# Substitutions in a minibinder against an acyl-CoA thioester hydrolase

The target was an acyl-CoA thioester hydrolase from Actinomycetes.

Target sequence: MRHTVAVPMRWSDMDAYQHINNVAFLGYFEMARVDLFFDQPTHDEKTGLRRGIVVASHEIAYKRSVVYDAEPLEVQIWVSNVRAAAFTCHYELFDHGQLAVTGSTLLVPVDFALNRPRRLTPEEKVFLAKYLED

Starting binder sequence: GAEAFRDRIAAFLRARGFDPEVEAREDGDRVVVFVRGSRRRPDGSPAPLEVAVEYRKPYEGAMAAVRRHAEAALAQ

Predicted starting complex, target first:
């Protein structure tokens, strides 16, 4: 299923063209990842991704310009390609109900204590499976 | 380097009828690419492309990403 997050904009996110800076959308997607992976009430160290993940790559496609507004953006986040040691997040960002920006992030689980890549646990895979869209 | 990769992306997009602006730079072991451009579809409508990608070297990952976005823009 898709997880939906309301992400507030900041006026300072606008650039010289009077639109939300392209780089700001990385931050909005990060907020959606934090909400999904760290801030859910049912997360614990075994079932959530609090053990750690890092970004290996990202892609963003800009469909429409976004102008600052007090109304939060709607970000829908889901996952795909859950493998032994990687998975992909996907985002659709809506401004006043219109799709404005899409993106994806390749994520790699890490062990914070050892500071090295690790495999996803069975519990993490079960958690991620809830957010597959196919 | 990044300048040769930028030129490769621009040539790829021009061959597909886009009028691209391409920026590419290296950031450590990563390549960062921004592409803006458009093309006319056969029905005369615009097919805009505006994407940013960041990938670990070598450049083939970033090239594959640009290709996917260009193909998606043409399919709409």
């Amino acid at each position: 299923m898709r997880h939906t997050v309301a992400v507030p904009m900041r006026w300072s996110d606008m650039d010289a063209y009077q639109h939300i800076n392209n780089v700001a959308f990385l931050g909005y997607f990060e907020m959606a990842r934090v909400d999904l992976f760290f801030d859910q009430p049912t997360h614990d160290e075994k079932t959530g991704l609090r053990r750690g993940i890092v970004v290996a790559s990202h892609e963003i496609a800009y469909k429409r310009s976004v102008v600052y507004d007090a109304e939060p953006l709607e970000v829908q986040i889901w996952v795909s390609n859950v493998r032994a040691a990687a998975f992909t997040c996907h985002y659709e960002l809506f401004d006043h109900g219109q799709l404005a920006v899409t993106g994806s992030t390749l994520l790699v689980p890490v062990d914070f204590a050892l500071n090295r890549p690790r495999r996803l646990t069975p519990e993490e895979k079960v958690f991620l499976a809830k957010y597959l869209e196919d | 380097g990044a300048e040769a990769f930028r030129d490769r992306i621009a040539a790829f997009l021009r061959a597909r009828g886009f009028d691209p602006e391409v920026e590419a730079r290296e950031d450590g072991d990563r390549v960062v690419v921004f592409v803006r451009g458009s093309r006319r579809r056969p029905d005369g409508s615009p097919a805009p492309l505006e994407v940013a990608v960041e990938y670990r070297k070598p450049y083939e990952g970033a090239m594959a990403a640009v290709r996917r976005h260009a193909e998606a823009a043409l399919a709409q």

All structures and effects on binding described here are computed predictions, plausible but never measured.

## Arg30Val and Tyr55Asn

With Arg30Val and Tyr55Asn in the binder, predicted affinity fell sharply. Arg30, on strand 2, had hydrogen-bonded to the backbone of target Val55 and Ala56. Tyr55, on strand 3, had rested against target Ser57 and Glu59, hydrogen-bonding to the latter. The shorter replacements may have lacked the necessary reach, but the mutant could not be placed reliably on the target.

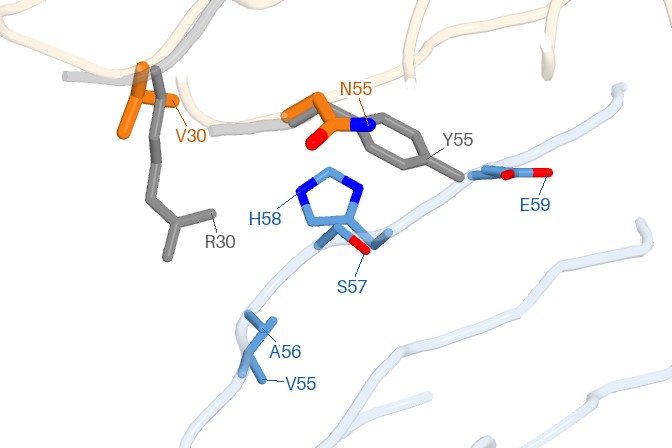
Tyr55Asn and Arg30Val overlaid on the earlier pose, with old side chains gray, new ones orange and target Val55 to Glu59 blue. Each close-up shows one of several predicted models, with close polar atoms joined by dashes; the description keeps to bonds found in a majority of the models.

## Glu54Gln and Ala65Thr

The mutant carrying Glu54Gln and Ala65Thr ranked far worse than the start. Glu54, on strand 3, had paired its backbone with that of target His58, while Ala65, on helix 2, lay against target Glu59. No dependable complex emerged. Glutamine retains the same backbone groups, so side chains were the likelier cause, perhaps through crowding by the branched threonine.

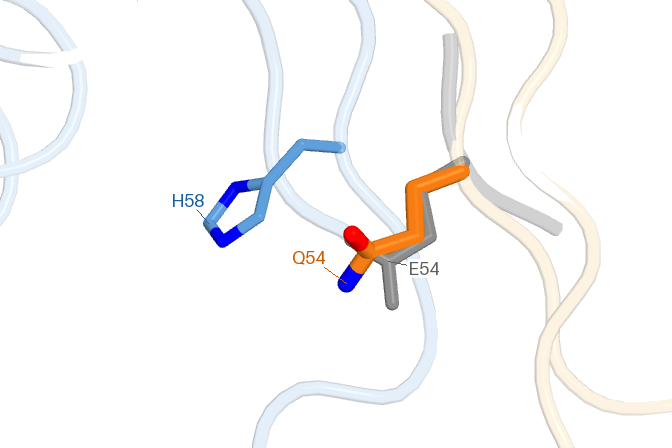
Glu54Gln beside target His58.

## Glu50Met and Glu54Ser

Glu50Met and Glu54Ser were together expected to reduce affinity. The glutamates had lain against target Tyr62 and His58, respectively, and their backbone hydrogen bonds had helped join strand 3 to the target's strand. Serine offers less packing surface, though the mutant's uncertain position left that explanation tentative.

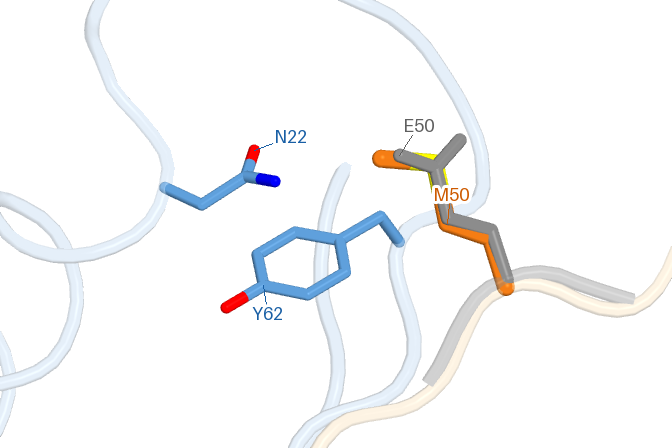
Glu50Met near target Asn22 and Tyr62.

## Glu50Asp and Glu54Trp

Predicted affinity rose greatly with Glu50Asp and Glu54Trp, and this mutant became the running best. Asp50 preserved the contacts with target Tyr62. Trp54 kept the backbone pairing and packing with target His58 and also reached target Leu26 and Ile60. Elsewhere, binder Arg30 lost its packing against target Ala56, as did binder Phe34 against target Tyr62.

The broad indole ring probably covered nonpolar surface that glutamate, glutamine and serine suited poorly, although its contribution could not be separated from that of Asp50.

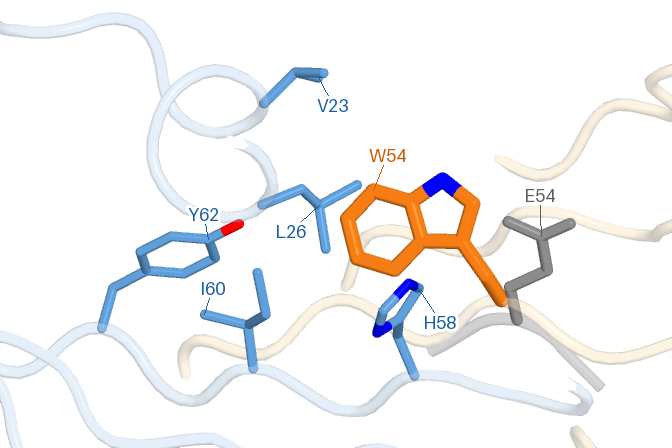
Glu54Trp among target Val23, Leu26, His58, Ile60 and Tyr62.

## Arg30Glu and Tyr55Ile

Adding Arg30Glu and Tyr55Ile to the new running best gave a mutant that ranked far worse. Its binding geometry was unresolved. A glutamate side chain cannot replace arginine as a donor to backbone carbonyls, and isoleucine has no hydroxyl for target Glu59, so either loss could have mattered.

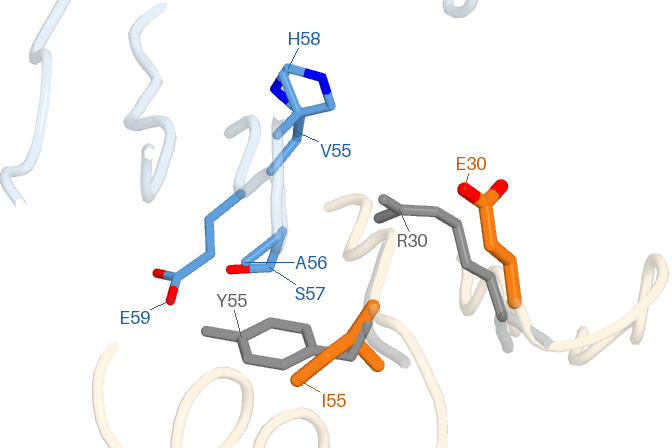
Tyr55Ile and Arg30Glu alongside target Val55 to Glu59.

## Arg56Gln and Arg68Gln

The pair Arg56Gln and Arg68Gln was expected to reduce affinity substantially. Arg56, on strand 3, had only grazed target Ala56, whereas Arg68, on helix 2, had formed a salt bridge with target Glu59. Removing that charge pairing was a plausible cause, but there was no trustworthy structure to check.

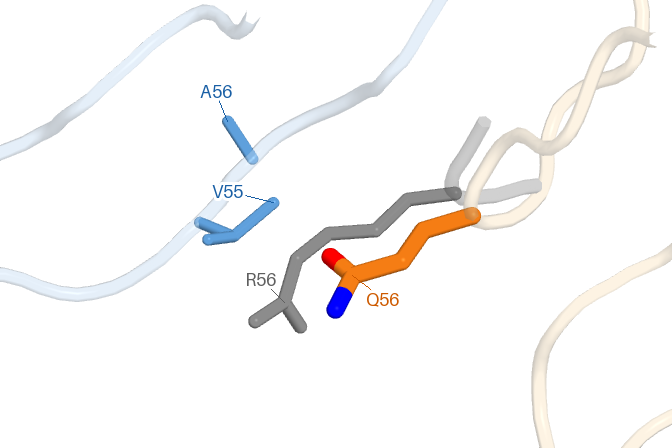
Arg56Gln overlaid on the earlier pose, near target Val55 and Ala56.

## Val51Phe and Ala65Glu

Predicted affinity dropped steeply with Val51Phe and Ala65Glu. Val51, on strand 3, had fitted against target Ala61, and Ala65 against target Glu59. The mutant found no convincing placement. Phenylalanine may have been too bulky, and the new carboxylate may have been repelled by target Glu59.

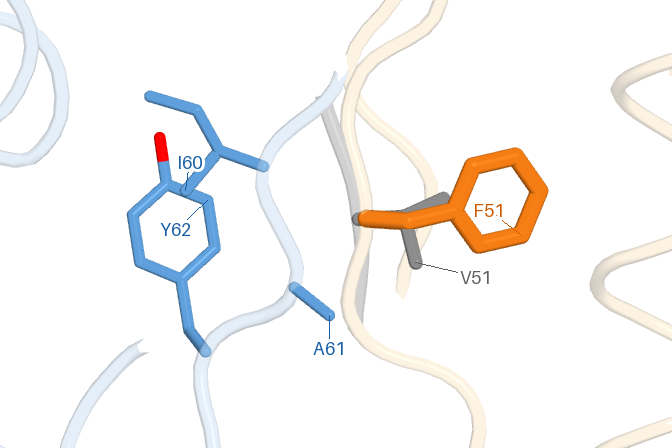
Val51Phe overlaid on the earlier pose, beside target Ile60, Ala61 and Tyr62.

## Asp50Phe and Tyr55Ser

Combining Asp50Phe with Tyr55Ser produced a far worse ranking. The new contacts could not be established. Serine was probably too short to reproduce tyrosine's packing and hydrogen bond at target Glu59, while phenylalanine replaced a compact polar neighbor of target Tyr62 with a large nonpolar one.

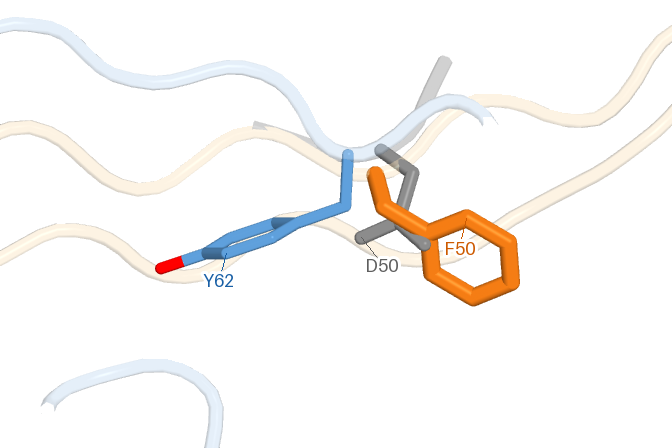
Asp50Phe beside target Tyr62.

## Tyr55Phe and Ala65His

Tyr55Phe and Ala65His brought a large fall in predicted affinity. Both positions had bordered target Glu59. Phenylalanine kept the ring but lacked the hydrogen-bonding hydroxyl, and histidine needed more room than alanine. With both changed and the complex poorly defined, the hydroxyl's own importance remained unknown.

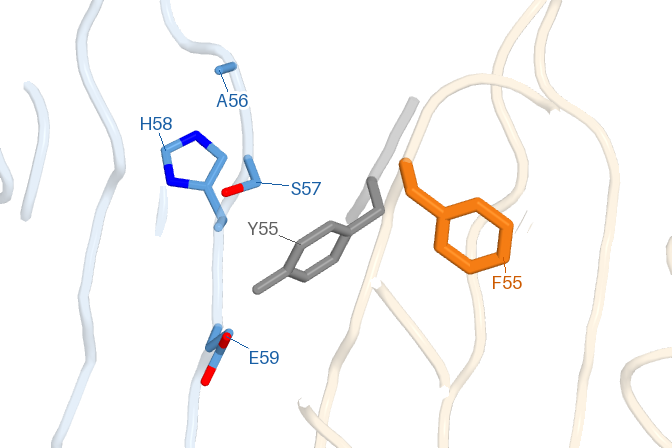
Tyr55Phe overlaid on the earlier pose, alongside target Ala56 to Glu59.

## Asp50Tyr and Val51Arg

The Asp50Tyr and Val51Arg mutant ranked far below the running best. Large side chains replaced the compact pair that had met target Tyr62 and Ala61. They may have disturbed this end of the strand pairing, although the modelled arrangement was too uncertain to show it.

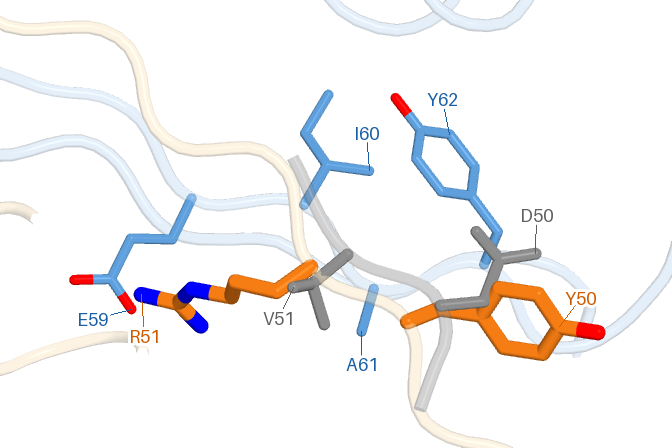
Asp50Tyr and Val51Arg overlaid on the earlier pose, near target Glu59 to Tyr62.

## Arg30Tyr and Val51Ala

Predicted affinity fell with Arg30Tyr and Val51Ala. Tyr30 hydrogen-bonded to the backbone of target Val55 but lacked arginine's bond to target Ala56. Ala51 only brushed target Ile60, Ala61 and Tyr62, giving up valine's firmer packing. Binder Arg56 gained a hydrogen bond to the backbone of target Val55, apparently too little to compensate.

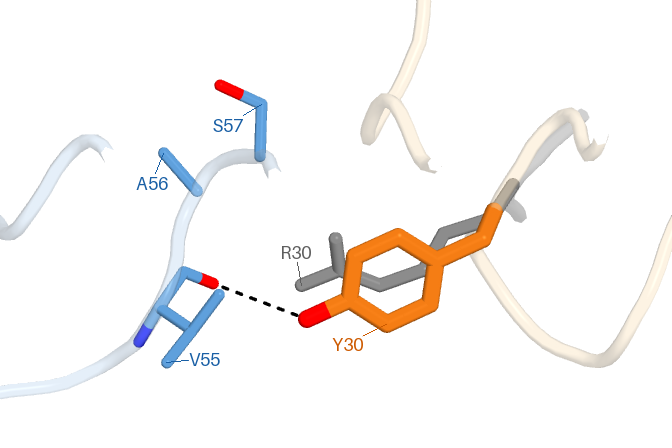
Arg30Tyr near target Val55, Ala56 and Ser57.

## Arg30Lys and Ala65Gln

Together, Arg30Lys and Ala65Gln were expected to reduce affinity markedly. No reliable binding mode was found. Lysine conserved the charge but not arginine's spread of hydrogen-bond donors. Glutamine, like the earlier replacements of Ala65, added bulk where there may have been little space beside target Glu59.

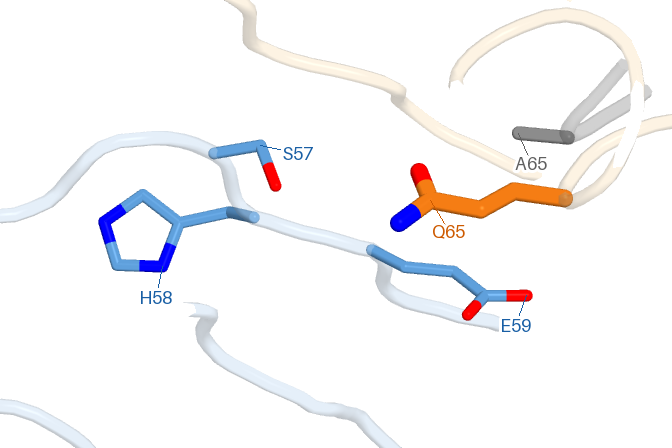
Ala65Gln near target Ser57, His58 and Glu59.

## Asp50Gln and Ala65Pro

With Asp50Gln and Ala65Pro, the binder ranked far worse. Its contacts were left undetermined. Glutamine lengthened the side chain next to target Tyr62. Proline, which lacks a backbone amide hydrogen, may have distorted helix 2, from which Arg68 and His69 had reached target Glu59.

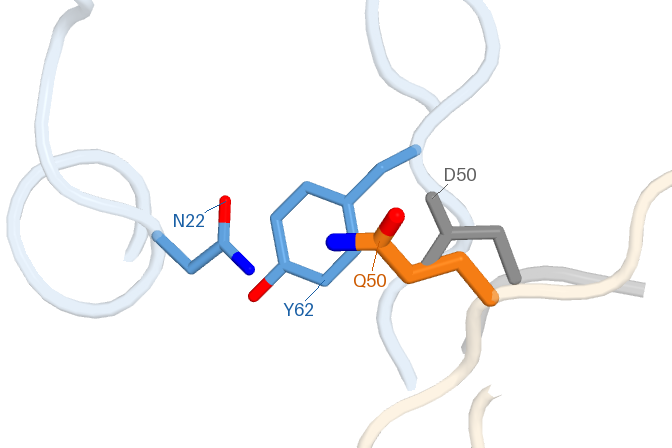
Asp50Gln near target Asn22 and Tyr62.

## Val51Leu and Tyr55Lys

Val51Leu and Tyr55Lys lowered predicted affinity. Lys55 still lay against target Ser57 and Glu59, and formed a salt bridge with the latter. Leu51, however, lost the packing with target Ala61 and merely skimmed its neighbors. Binder Val53 also lost its packing against target Glu59, as did binder Trp54 against target Ile60. A looser fit along the strand seemed to outweigh the added charge pair.

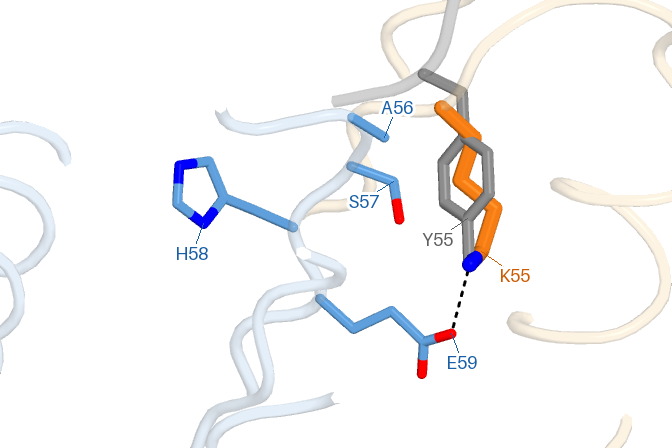
Tyr55Lys alongside target Ala56 to Glu59.

## Asp50Asn and Ala52Leu

Asp50Asn and Ala52Leu were expected to enhance affinity, and both entered the running best. Like their predecessors on strand 3, Asn50 and Leu52 made backbone hydrogen bonds to target Tyr62 and Ile60, respectively, and both leaned on that tyrosine. Binder Phe34 regained contact with it too. Binder Trp54 exchanged target Leu26 and Ile60 for target Val55 and Ala56, and binder Arg30 lost its hydrogen bond to target Ala56.

Leucine may have filled the space beside target Tyr62 more fully, but removing the charge at position 50 could also have helped.

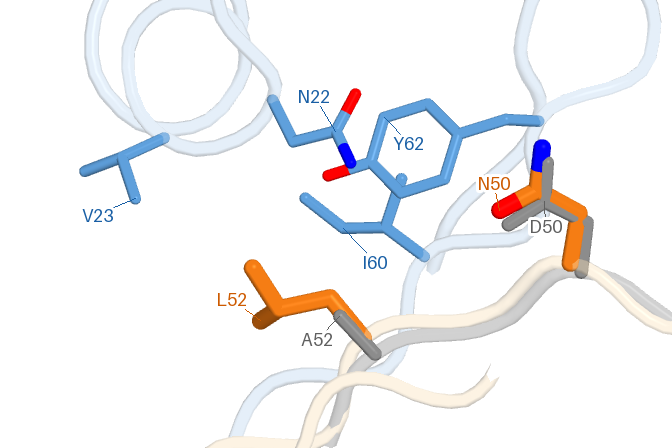
Ala52Leu and Asp50Asn among target Asn22, Val23, Ile60 and Tyr62.

## Ala47Ile and Val51Ile

The mutant with Ala47Ile and Val51Ile ranked better and became the running best. Position 47, on strand 3, had no persistent target contact before or after, and Ile51 met target Ala61 as valine had. These contacts did not explain the gain. Isoleucine's beta-branched shape favors strands, so it may have steadied strand 3 at position 47 or added surface at position 51.

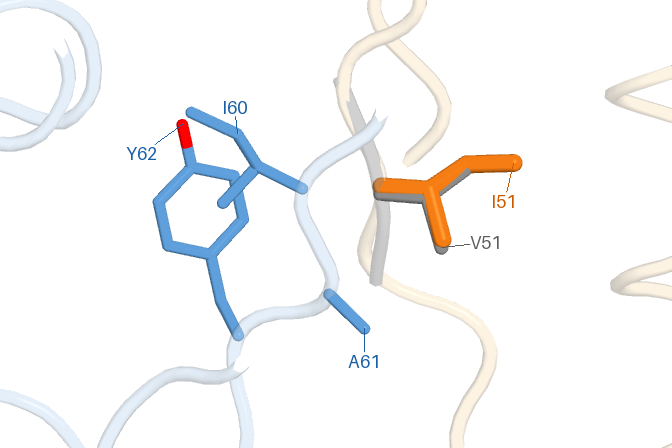
Val51Ile beside target Ile60, Ala61 and Tyr62.

## Ala47Ile, Glu50Asn, Val51Ile, Ala52Leu and Glu54Trp together

That last mutant was the best overall. With these five substitutions it ranked far better than the start, and its interface was predicted with confidence.

Final binder sequence: GAEAFRDRIAAFLRARGFDPEVEAREDGDRVVVFVRGSRRRPDGSPIPLNILVWYRKPYEGAMAAVRRHAEAALAQ

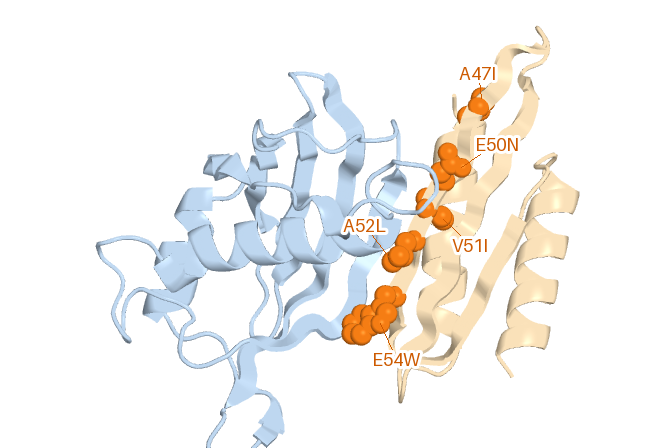
The whole final complex, with the target pale blue, the binder pale orange and side chains that differ from the start as orange spheres.

The predictions favored a binder strand paired edge to edge with the target, the backbones of binder positions 50, 52 and 54 bonding to target Tyr62, Ile60 and His58. The preferred side chains were a compact polar one at 50, leucine at 52 against target Ile60 and Tyr62, and tryptophan at 54, which finally covered target Val55 to His58. Valine or isoleucine at 51 suited target Ala61. Binder Phe34 added packing against target Val23, whereas binder Arg30 was no longer among the main contacts.

The predictions also favored keeping target Glu59 surrounded, with packing from binder Val53 and Ala65, hydrogen bonds from Tyr55 and His69, and a salt bridge from Arg68. Every mutant that replaced Arg30, Tyr55, Ala65 or Arg68 ranked worse, as did those that introduced a long or aromatic residue at 50 or gave up beta-branching at 51. Because substitutions always came in pairs, these are patterns to avoid rather than proven effects of single residues.